# Reading a nanobody interface on a GCN5 family acetyltransferase

A tryptophan sits in a helix at this site on a GCN5 family acetyltransferase from Halobacteria, alongside aromatic-rich strands and loops carrying glutamates and serines. The binder is a 118-residue nanobody. All structures and outcomes here are computer predictions, with no experiment to confirm them.

Target sequence: MHVRDATTDDAEAVRSVHSESITELGPEGYAEPQVAAWARGCESADYSSVIENEETEFVVAEDEGTVVAFGSATLESPEEYEATVEAEVTGVYVHPSVSRTGVGSAVLSEIERRMRDRDTHALGLSASLNAVSFYEKHGYERVKEYTHEFSSSKSTGVTGTVIEMKKEL

Starting nanobody: QVQLVESGGGLVQAGGSLRLSCAASGSISIILEIGWYRQAPGKERELVAAIVIGTGDTYYADSVKGRFTISRDNAKNTVYLQMNSLKPEDTAVYYCAAQLNFSLRSYWGQGTQVTVSS

Here is the predicted structure of the unmutated complex.
Amino acid sequence: MHVRDATTDDAEAVRSVHSESITELGPEGYAEPQVAAWARGCESADYSSVIENEETEFVVAEDEGTVVAFGSATLESPEEYEATVEAEVTGVYVHPSVSRTGVGSAVLSEIERRMRDRDTHALGLSASLNAVSFYEKHGYERVKEYTHEFSSSKSTGVTGTVIEMKKEL
Amino acid sequence: QVQLVESGGGLVQAGGSLRLSCAASGSISIILEIGWYRQAPGKERELVAAIVIGTGDTYYADSVKGRFTISRDNAKNTVYLQMNSLKPEDTAVYYCAAQLNFSLRSYWGQGTQVTVSS
Repeated sequence: MHVRDATTDDAEAVRSVHSESITELGPEGYAEPQVAAWARGCESADYSSVIENEETEFVVAEDEGTVVAFGSATLESPEEYEATVEAEVTGVYVHPSVSRTGVGSAVLSEIERRMRDRDTHALGLSASLNAVSFYEKHGYERVKEYTHEFSSSKSTGVTGTVIEMKKEL
Repeated sequence: QVQLVESGGGLVQAGGSLRLSCAASGSISIILEIGWYRQAPGKERELVAAIVIGTGDTYYADSVKGRFTISRDNAKNTVYLQMNSLKPEDTAVYYCAAQLNFSLRSYWGQGTQVTVSS
């Protein structure tokens, strides 16, 4: 297993990991309508554009030729974060078949290494409830709880609690 | 960072039209969809219309179907809300918001006031 830059050839594998991670692991923190609304974004998302974005670090974990996880971060944080942060981890997603095997930790560690190499010392993220303990084990601290809309063009009013977290690198 | 700037609000007579603009800048490739929301005094903020950036699929609240049209300009990273046949109950602050790929955080504009006089 190794972590490498994503390419656009990975886009469909990334879509599959994203969708399956949400649907299989999301229920640990959310009810079925919330998980469904969250997962619908995967159907319409443009993974190739995000992978090609030079302001985004986008990595995949590959095991024997198969993409089993991905992670992404952007170099600037949203203004609406309460914490003072320089970049945002936008996601770490692991295929259910390899959950709790250290793959997510490897992805997050590589993102953090890349952020340090870019002289970034404060990271923020918005954790789903099912992911909070994972980030806490990696040194992230809770900043604030807020209500996130899982809305898509086809669902309205479906919300869930998410946790803003931060880490000093 | 994604930044959103609304414009085009104002005072208009009932039956009139306005076009709101939401200009997006920054890391725009991470945007999954942009929606227009509104909040009238004493009411909850509500989704009015949305467009999925990658597919162009649209959504409209029942209260505005047939009167409002959401669209985007391929060249300008700008989403528009054309509001026709305006009614006094459309009076509100209108916000655009971006939902992102992978992030559970939304970006919001500062809002633009729309006032429809009877």

Residues are numbered sequentially along each chain, not by an antibody scheme. Each trial makes substitutions in the best design so far, beginning with the starting nanobody.

## Trial 1

Q: In the binder's CDR3 loop, Ser103 hydrogen-bonds to target Glu88 and touches Thr90, while Tyr107 rests against target Glu80. Is the S103Q, Y107F variant predicted to bind worse?

A: No, they're comparable, and the starting design stays. Gln103 keeps Thr90 but loses the hydrogen bond, and Phe107 still meets Glu80. Binder Arg105 gains salt bridges to both glutamates, which may compensate.

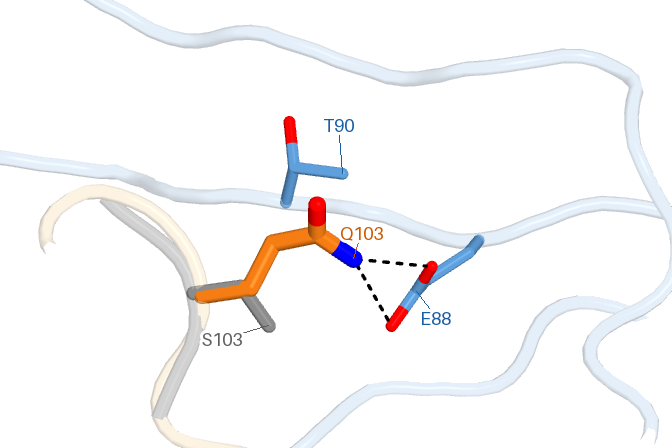
S103Q near target Glu88 and Thr90, with the old side chain gray, the new one orange and target residues blue. The close-ups each come from a single predicted structure, whose polar contacts are dashed; the discussion ignores those that don't recur across predictions.

## Trial 2

Q: In CDR3, Phe102 sits among target His18, Tyr47, Val50, Phe58, Phe70 and Thr90. Leu104 meets target Trp38, Ser128, His148 and Val162, and Ser106 grazes Glu80 and His148. Are F102L, L104F and S106N together neutral for predicted binding?

A: No, they're beneficial, and all three carry forward. Leu102 retains Tyr47 and Phe58, Phe104 additionally reaches target Ser126 and Phe150, and the Asn106 backbone hydrogen-bonds to Glu80. A ring may fill the pocket beside Trp38 better, though no substitution is isolated.

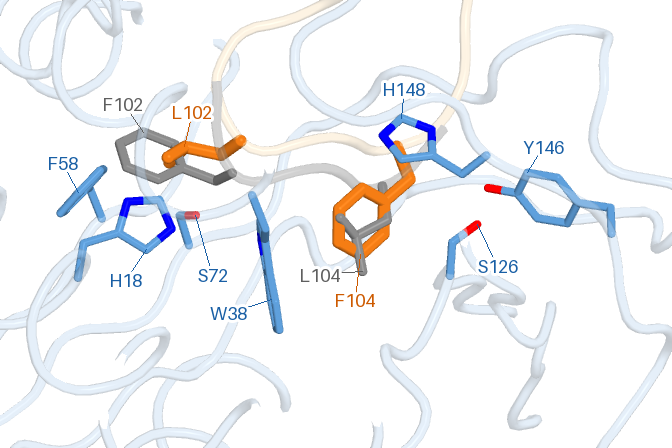
L104F and F102L with target His18, Trp38, Phe58, Tyr146 and His148.

## Trial 3

Q: In CDR1, Ser27 hydrogen-bonds to target Glu76, and Ile30 touches Asn53 and Glu76. In CDR3, Phe104 fills the target's Trp38 pocket. What happens to predicted affinity with S27Q, I30L and F104S?

A: It falls sharply, and the variant is dropped. The nanobody has no reliable placement, so new contacts cannot be read. Trading a large ring for a small polar serine is the likeliest cause, but the CDR1 substitutions may contribute.

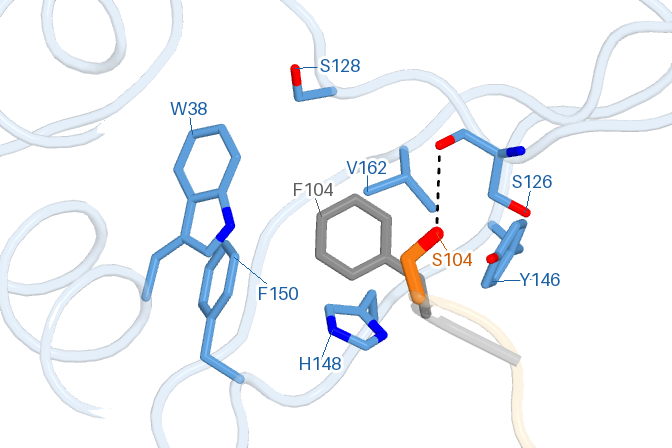
F104S among target Trp38, His148, Phe150 and Val162.

## Trial 4

Q: Binder Ile30 touches target Asn53 and Glu76, and Tyr59 in CDR2 touches Ser153. Binder Tyr107 now lies along target Glu76, Ser77 and Pro78, hydrogen-bonding to the first two. Would I30K, Y59L and Y107L be a predicted gain or loss?

A: A large loss, so none is kept. Lys30 forms a salt bridge with Glu76, and Leu59 meets Ser153 and Thr156, but Leu107 only brushes Glu80. Binder Val2 and Ser27 also lose their bonds to Glu76, suggesting a weakened hold on that loop.

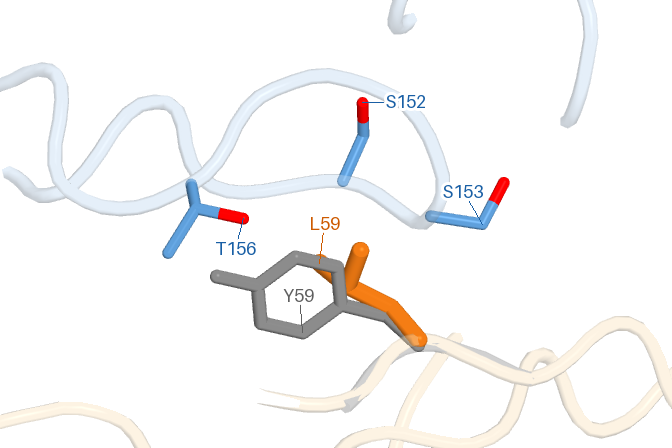
Y59L near target Ser152, Ser153 and Thr156, with the old binder overlaid on the new pose.

## Trial 5

Q: Binder Leu102 nestles against target Tyr47 and Phe58, and the Asn106 backbone bonds to target Glu80. Do L102H and N106D tighten or loosen the modelled complex?

A: They loosen it and are discarded. His102 leaves those rings for target Val50 and a hydrogen bond to Ser72, while Asp106 loses the Glu80 bond. Either could be responsible: histidine is polar for an oily pocket, and aspartate puts negative charge near a glutamate.

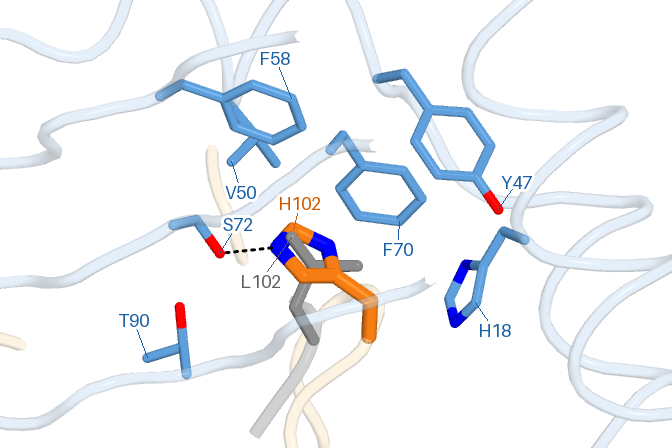
L102H with target Tyr47, Val50, Phe58 and Ser72.

## Trial 6

Q: Y107R replaces the binder tyrosine lying along target Glu76, Ser77 and Pro78. Which is predicted to bind more strongly, this variant or the best design so far?

A: The best design so far, which stays. Arg107 keeps Pro78 and forms a salt bridge with target Glu88, but abandons Glu76 and Ser77. Binder Ser103 loses its own bond to Glu88. A flat ring apparently suits this loop better than a flexible, charged chain.

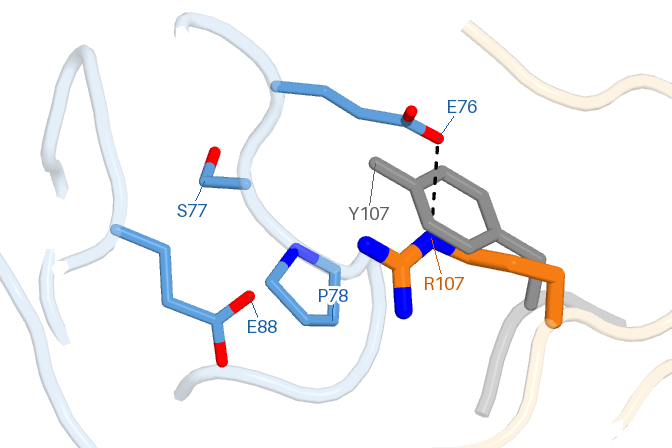
Y107R with target Glu76, Ser77, Pro78 and Glu88.

## Trial 7

Q: Arg105 in CDR3 forms salt bridges with target Glu80 and Glu164 and touches Pro78, Tyr81, Ser126 and Tyr146, but lies near the positive Lys144. Is R105A predicted to bind worse?

A: No, they're comparable, and Arg105 stays. Ala105 still touches Pro78, Glu80 and Tyr81, and its backbone bonds to Tyr146. Relief from Lys144 repulsion may offset the lost salt bridges.

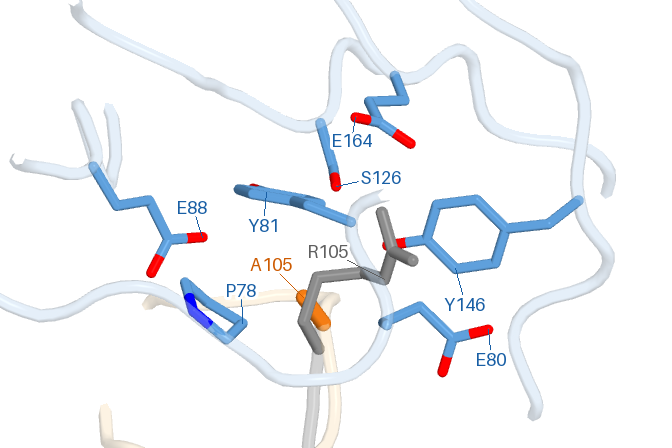
R105A with target Pro78, Glu80, Tyr81, Tyr146 and Glu164.

## Trial 8

Q: Gly54 in CDR2 makes no lasting contact with the target. Is G54L neutral for predicted binding?

A: Yes, neutral, and it is not adopted. Leu54 reaches target Asp46, but a hydrocarbon side chain probably gains little against a charged loop residue.

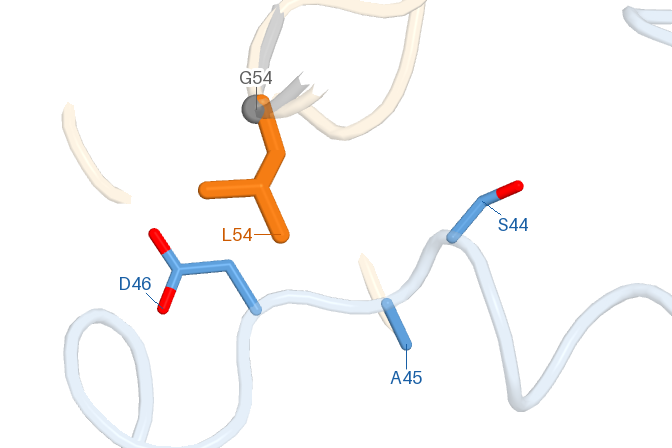
G54L beside target Ser44, Ala45 and Asp46.

## Trial 9

Q: Val52 in CDR2 skims target Ser44 and Ser153, and binder Arg105 bridges to target Glu80 and Glu164. What happens to predicted affinity with V52I and R105A?

A: It holds steady, and neither is retained. Ile52 settles against Ser153, and Ala105 behaves as before. An extra carbon against serine seems to add little.

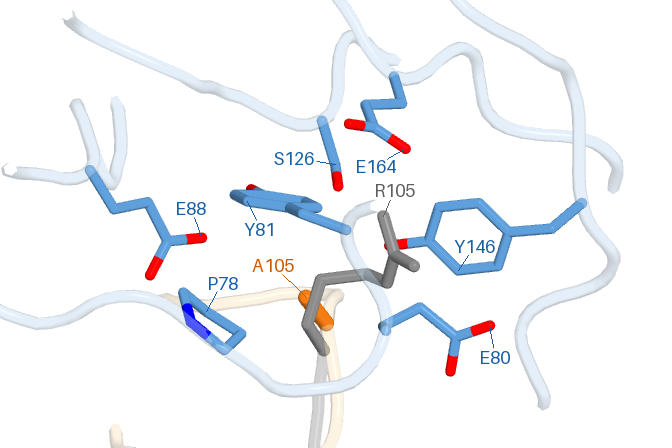
R105A near target Glu80, Tyr81, Tyr146 and Glu164.

## Trial 10

Q: Gln99 in CDR3 lightly contacts target His148 and Ser152. Would Q99R be a predicted gain or loss?

A: Neither one, so Gln99 remains. Arg99 only grazes target Ser152 and Ser153, apparently finding no firm partner in this design.

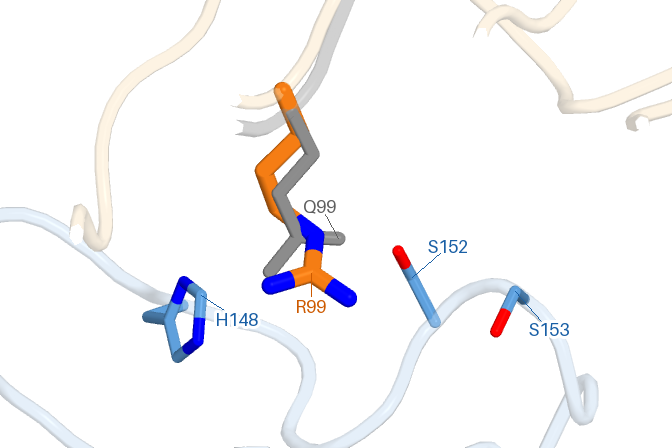
Q99R near target His148, Ser152 and Ser153.

## Trial 11

Q: Binder Ile30 touches target Asn53 and Glu76, Tyr59 touches Ser153, and Leu100 in CDR3 brushes Glu88. Do I30T, Y59Q and L100R tighten or loosen the modelled complex?

A: They loosen it and are set aside. Gln59 hydrogen-bonds to target Ser152 and Thr156, and Arg100 pairs with Glu88, but Thr30 hardly reaches Asn53. Bonds to target Glu76, Ser77 and Glu80 disappear, perhaps outweighing the new polar contacts.

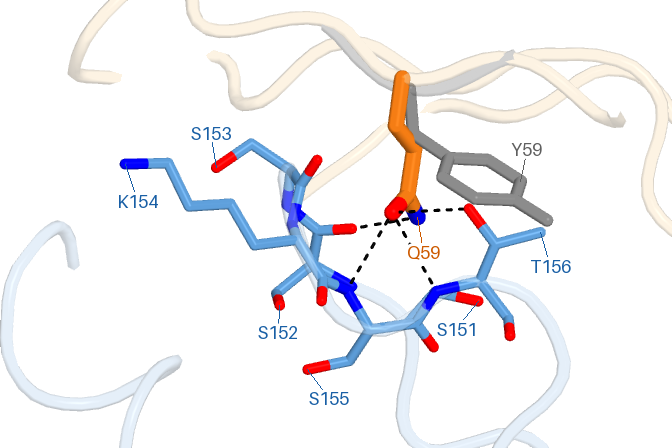
Y59Q along target Ser151 to Thr156, with the old binder overlaid on the new pose.

## Trial 12

Q: Binder Ser29 hydrogen-bonds to target Asn53, Glu33 to Ser152 and Ser153, and Tyr107 to Glu76 and Ser77. Which is predicted to bind more strongly, the S29N, E33D, Y107T variant or the best design so far?

A: The best design so far, which stays. Asn29 merely skims target Ser49, Asp33 skims Ser152, and Thr107 has no stable contact. The shorter side chains at 33 and 107 probably cannot reach, but blame cannot be assigned to one.

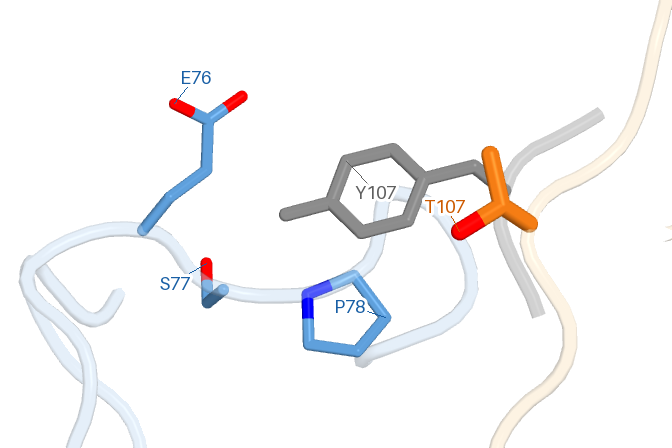
Y107T beside target Glu76, Ser77 and Pro78.

## Trial 13

Q: Leu32 in CDR1 touches Ser44 on a target helix, and binder Arg105 bridges to target Glu80 and Glu164. Is the L32Y, R105A variant predicted to bind worse?

A: No, it's better, and both carry forward. Tyr32 hydrogen-bonds to Ser44 and covers Ser44 and Ala45, while Ala105 keeps Pro78, Glu80 and Tyr81. Since R105A alone is neutral, the gain probably comes from tyrosine, which offers both a broad face and a hydroxyl.

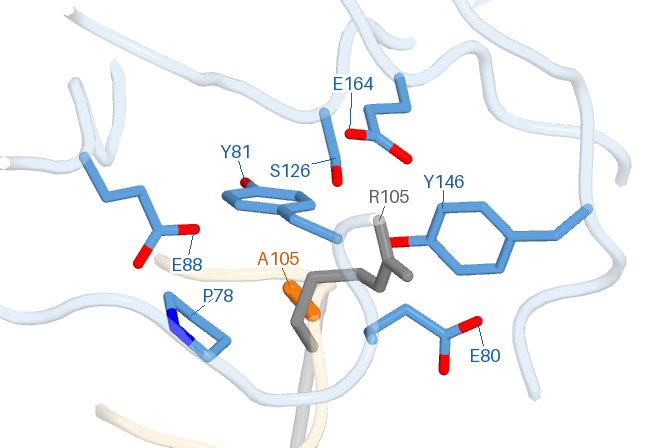
R105A among target Pro78, Glu80, Tyr81 and Tyr146.

## Trial 14

Q: Binder Ser103 hydrogen-bonds to target Glu88. Is S103T neutral for predicted binding?

A: Yes, neutral, and serine stays. Thr103 preserves the bond and adds contact with Glu88 and Thr90, while binder Tyr107 loses its bond to target Glu76. The extra methyl seems tolerated without net benefit.

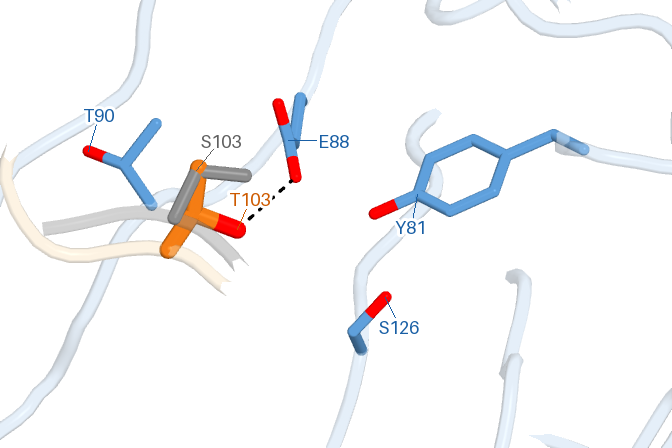
S103T with target Tyr81, Glu88, Thr90 and Ser126.

## Trial 15

Q: With Tyr32 and Ala105 in place, binder Gln99 grazes target His148. What happens to predicted affinity with Q99R?

A: It rises, and Arg99 carries forward. Arginine now lies against His148, and binder Tyr59 gains a bond to the target Ser151 backbone as Glu33 loses its bond to that serine. The same substitution is neutral in trial 10, so context matters. Removing Arg105 may make another positive charge easier to accommodate, though the contacts do not establish this.

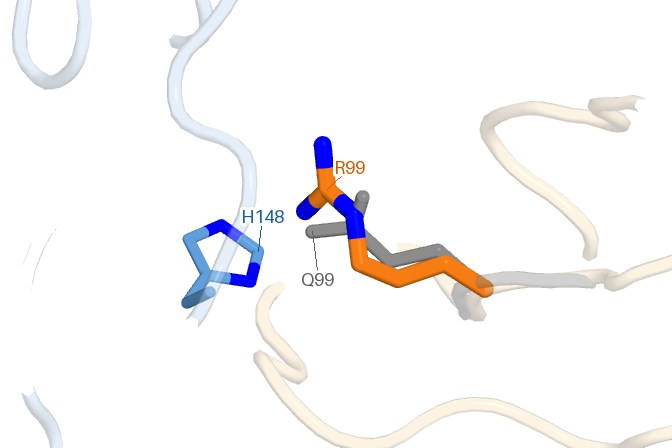
Q99R beside target His148.

## Trial 16

Q: Binder Tyr32 bonds to target Ser44 and covers Ala45, and Arg99 lies against target His148. Would Y32V and R99T be a predicted gain or loss?

A: A large loss, and both are dropped. Val32 scarcely reaches Ser44, and Thr99 makes no lasting contact. Both side chains look too short, though their separate costs are unknown.

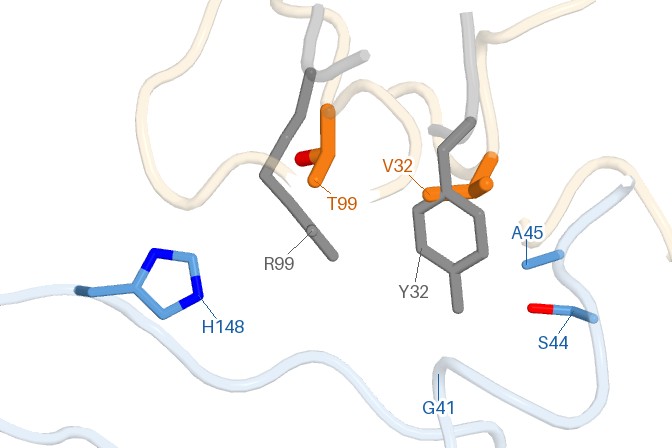
Y32V and R99T with target Gly41, Ser44, Ala45 and His148.

## Trial 17

Q: Neither Ile34 in CDR1 nor Gly54 in CDR2 holds a contact with the target. Do I34T and G54L tighten or loosen the modelled complex?

A: Neither; predicted binding is about the same, and they are not kept. Thr34 stays out of contact, and Leu54 again meets target Asp46, which apparently offers little.

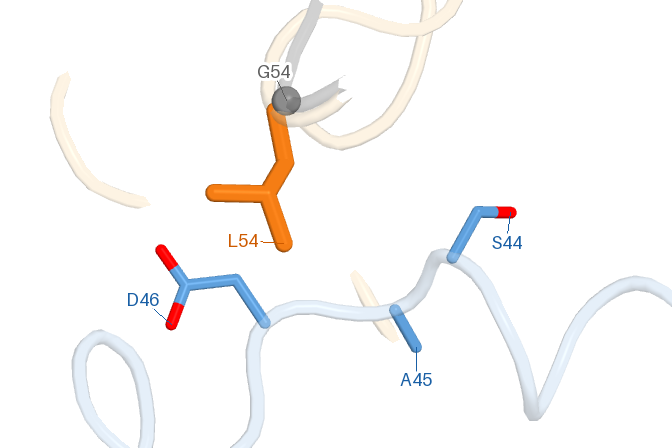
G54L near target Ser44, Ala45 and Asp46.

## Trial 18

Q: Thr58 in CDR2 brushes target Ser153, while binder Tyr107 bonds to target Glu76 and lies along Ser77 and Pro78. Which is predicted to bind more strongly, the T58V, Y107L variant or the best design so far?

A: The best design so far, by a wide margin, and it stays. Val58 brushes Ser153 as before, but Leu107 retains only Pro78. Binder Gln1 and Ser27 also lose bonds to that loop. Losing the ring is the likelier cause, consistent with trial 6.

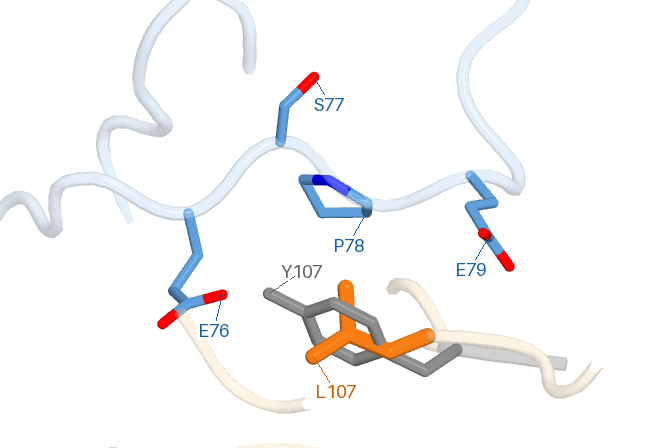
Y107L along target Glu76, Ser77, Pro78 and Glu79.

## What the predictions favor

The best design overall comes from trial 15 and carries L32Y, Q99R, F102L, L104F, R105A and S106N. Its interface is confidently modelled, and its predicted binding is far better than the start's.

Final nanobody: QVQLVESGGGLVQAGGSLRLSCAASGSISIIYEIGWYRQAPGKERELVAAIVIGTGDTYYADSVKGRFTISRDNAKNTVYLQMNSLKPEDTAVYYCAARLNLSFANYWGQGTQVTVSS

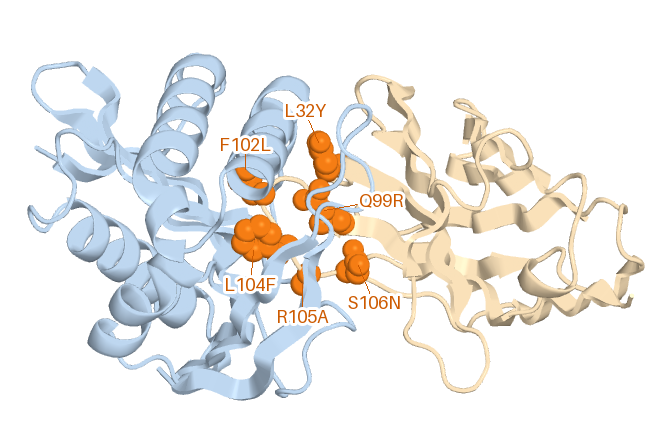
The final complex, with the target pale blue, the binder pale orange and side chains that differ from the start as orange spheres.

The predictions favor a CDR3 that fills two hydrophobic pockets: phenylalanine at binder position 104 among target Trp38, His148, Phe150 and Val162, and leucine at 102 against target Tyr47 and Phe58. Both preferences rest on combined substitutions. Position 107 favors an aromatic ring along target Glu76 to Pro78. Tyrosine serves well, and phenylalanine is tolerated in the starting design.

Around this core, the models favor tyrosine at binder position 32 against target Ser44 and Ala45 and, with Tyr32 and Ala105 present, arginine at 99 against target His148. Binder position 103 accepts serine or threonine for bonding to target Glu88, alanine suffices at 105, and extra bulk at 52 or 54 brings no predicted benefit.

The predictions argue against polar residues in either pocket, non-aromatic residues at 107, and shortening 32 and 99 together. They also caution against chasing the target's glutamates: salt bridges from binder positions 30, 100 and 107 all appear in designs with weaker predicted binding, each of which gives up hydrogen bonds to the target's Glu76 loop.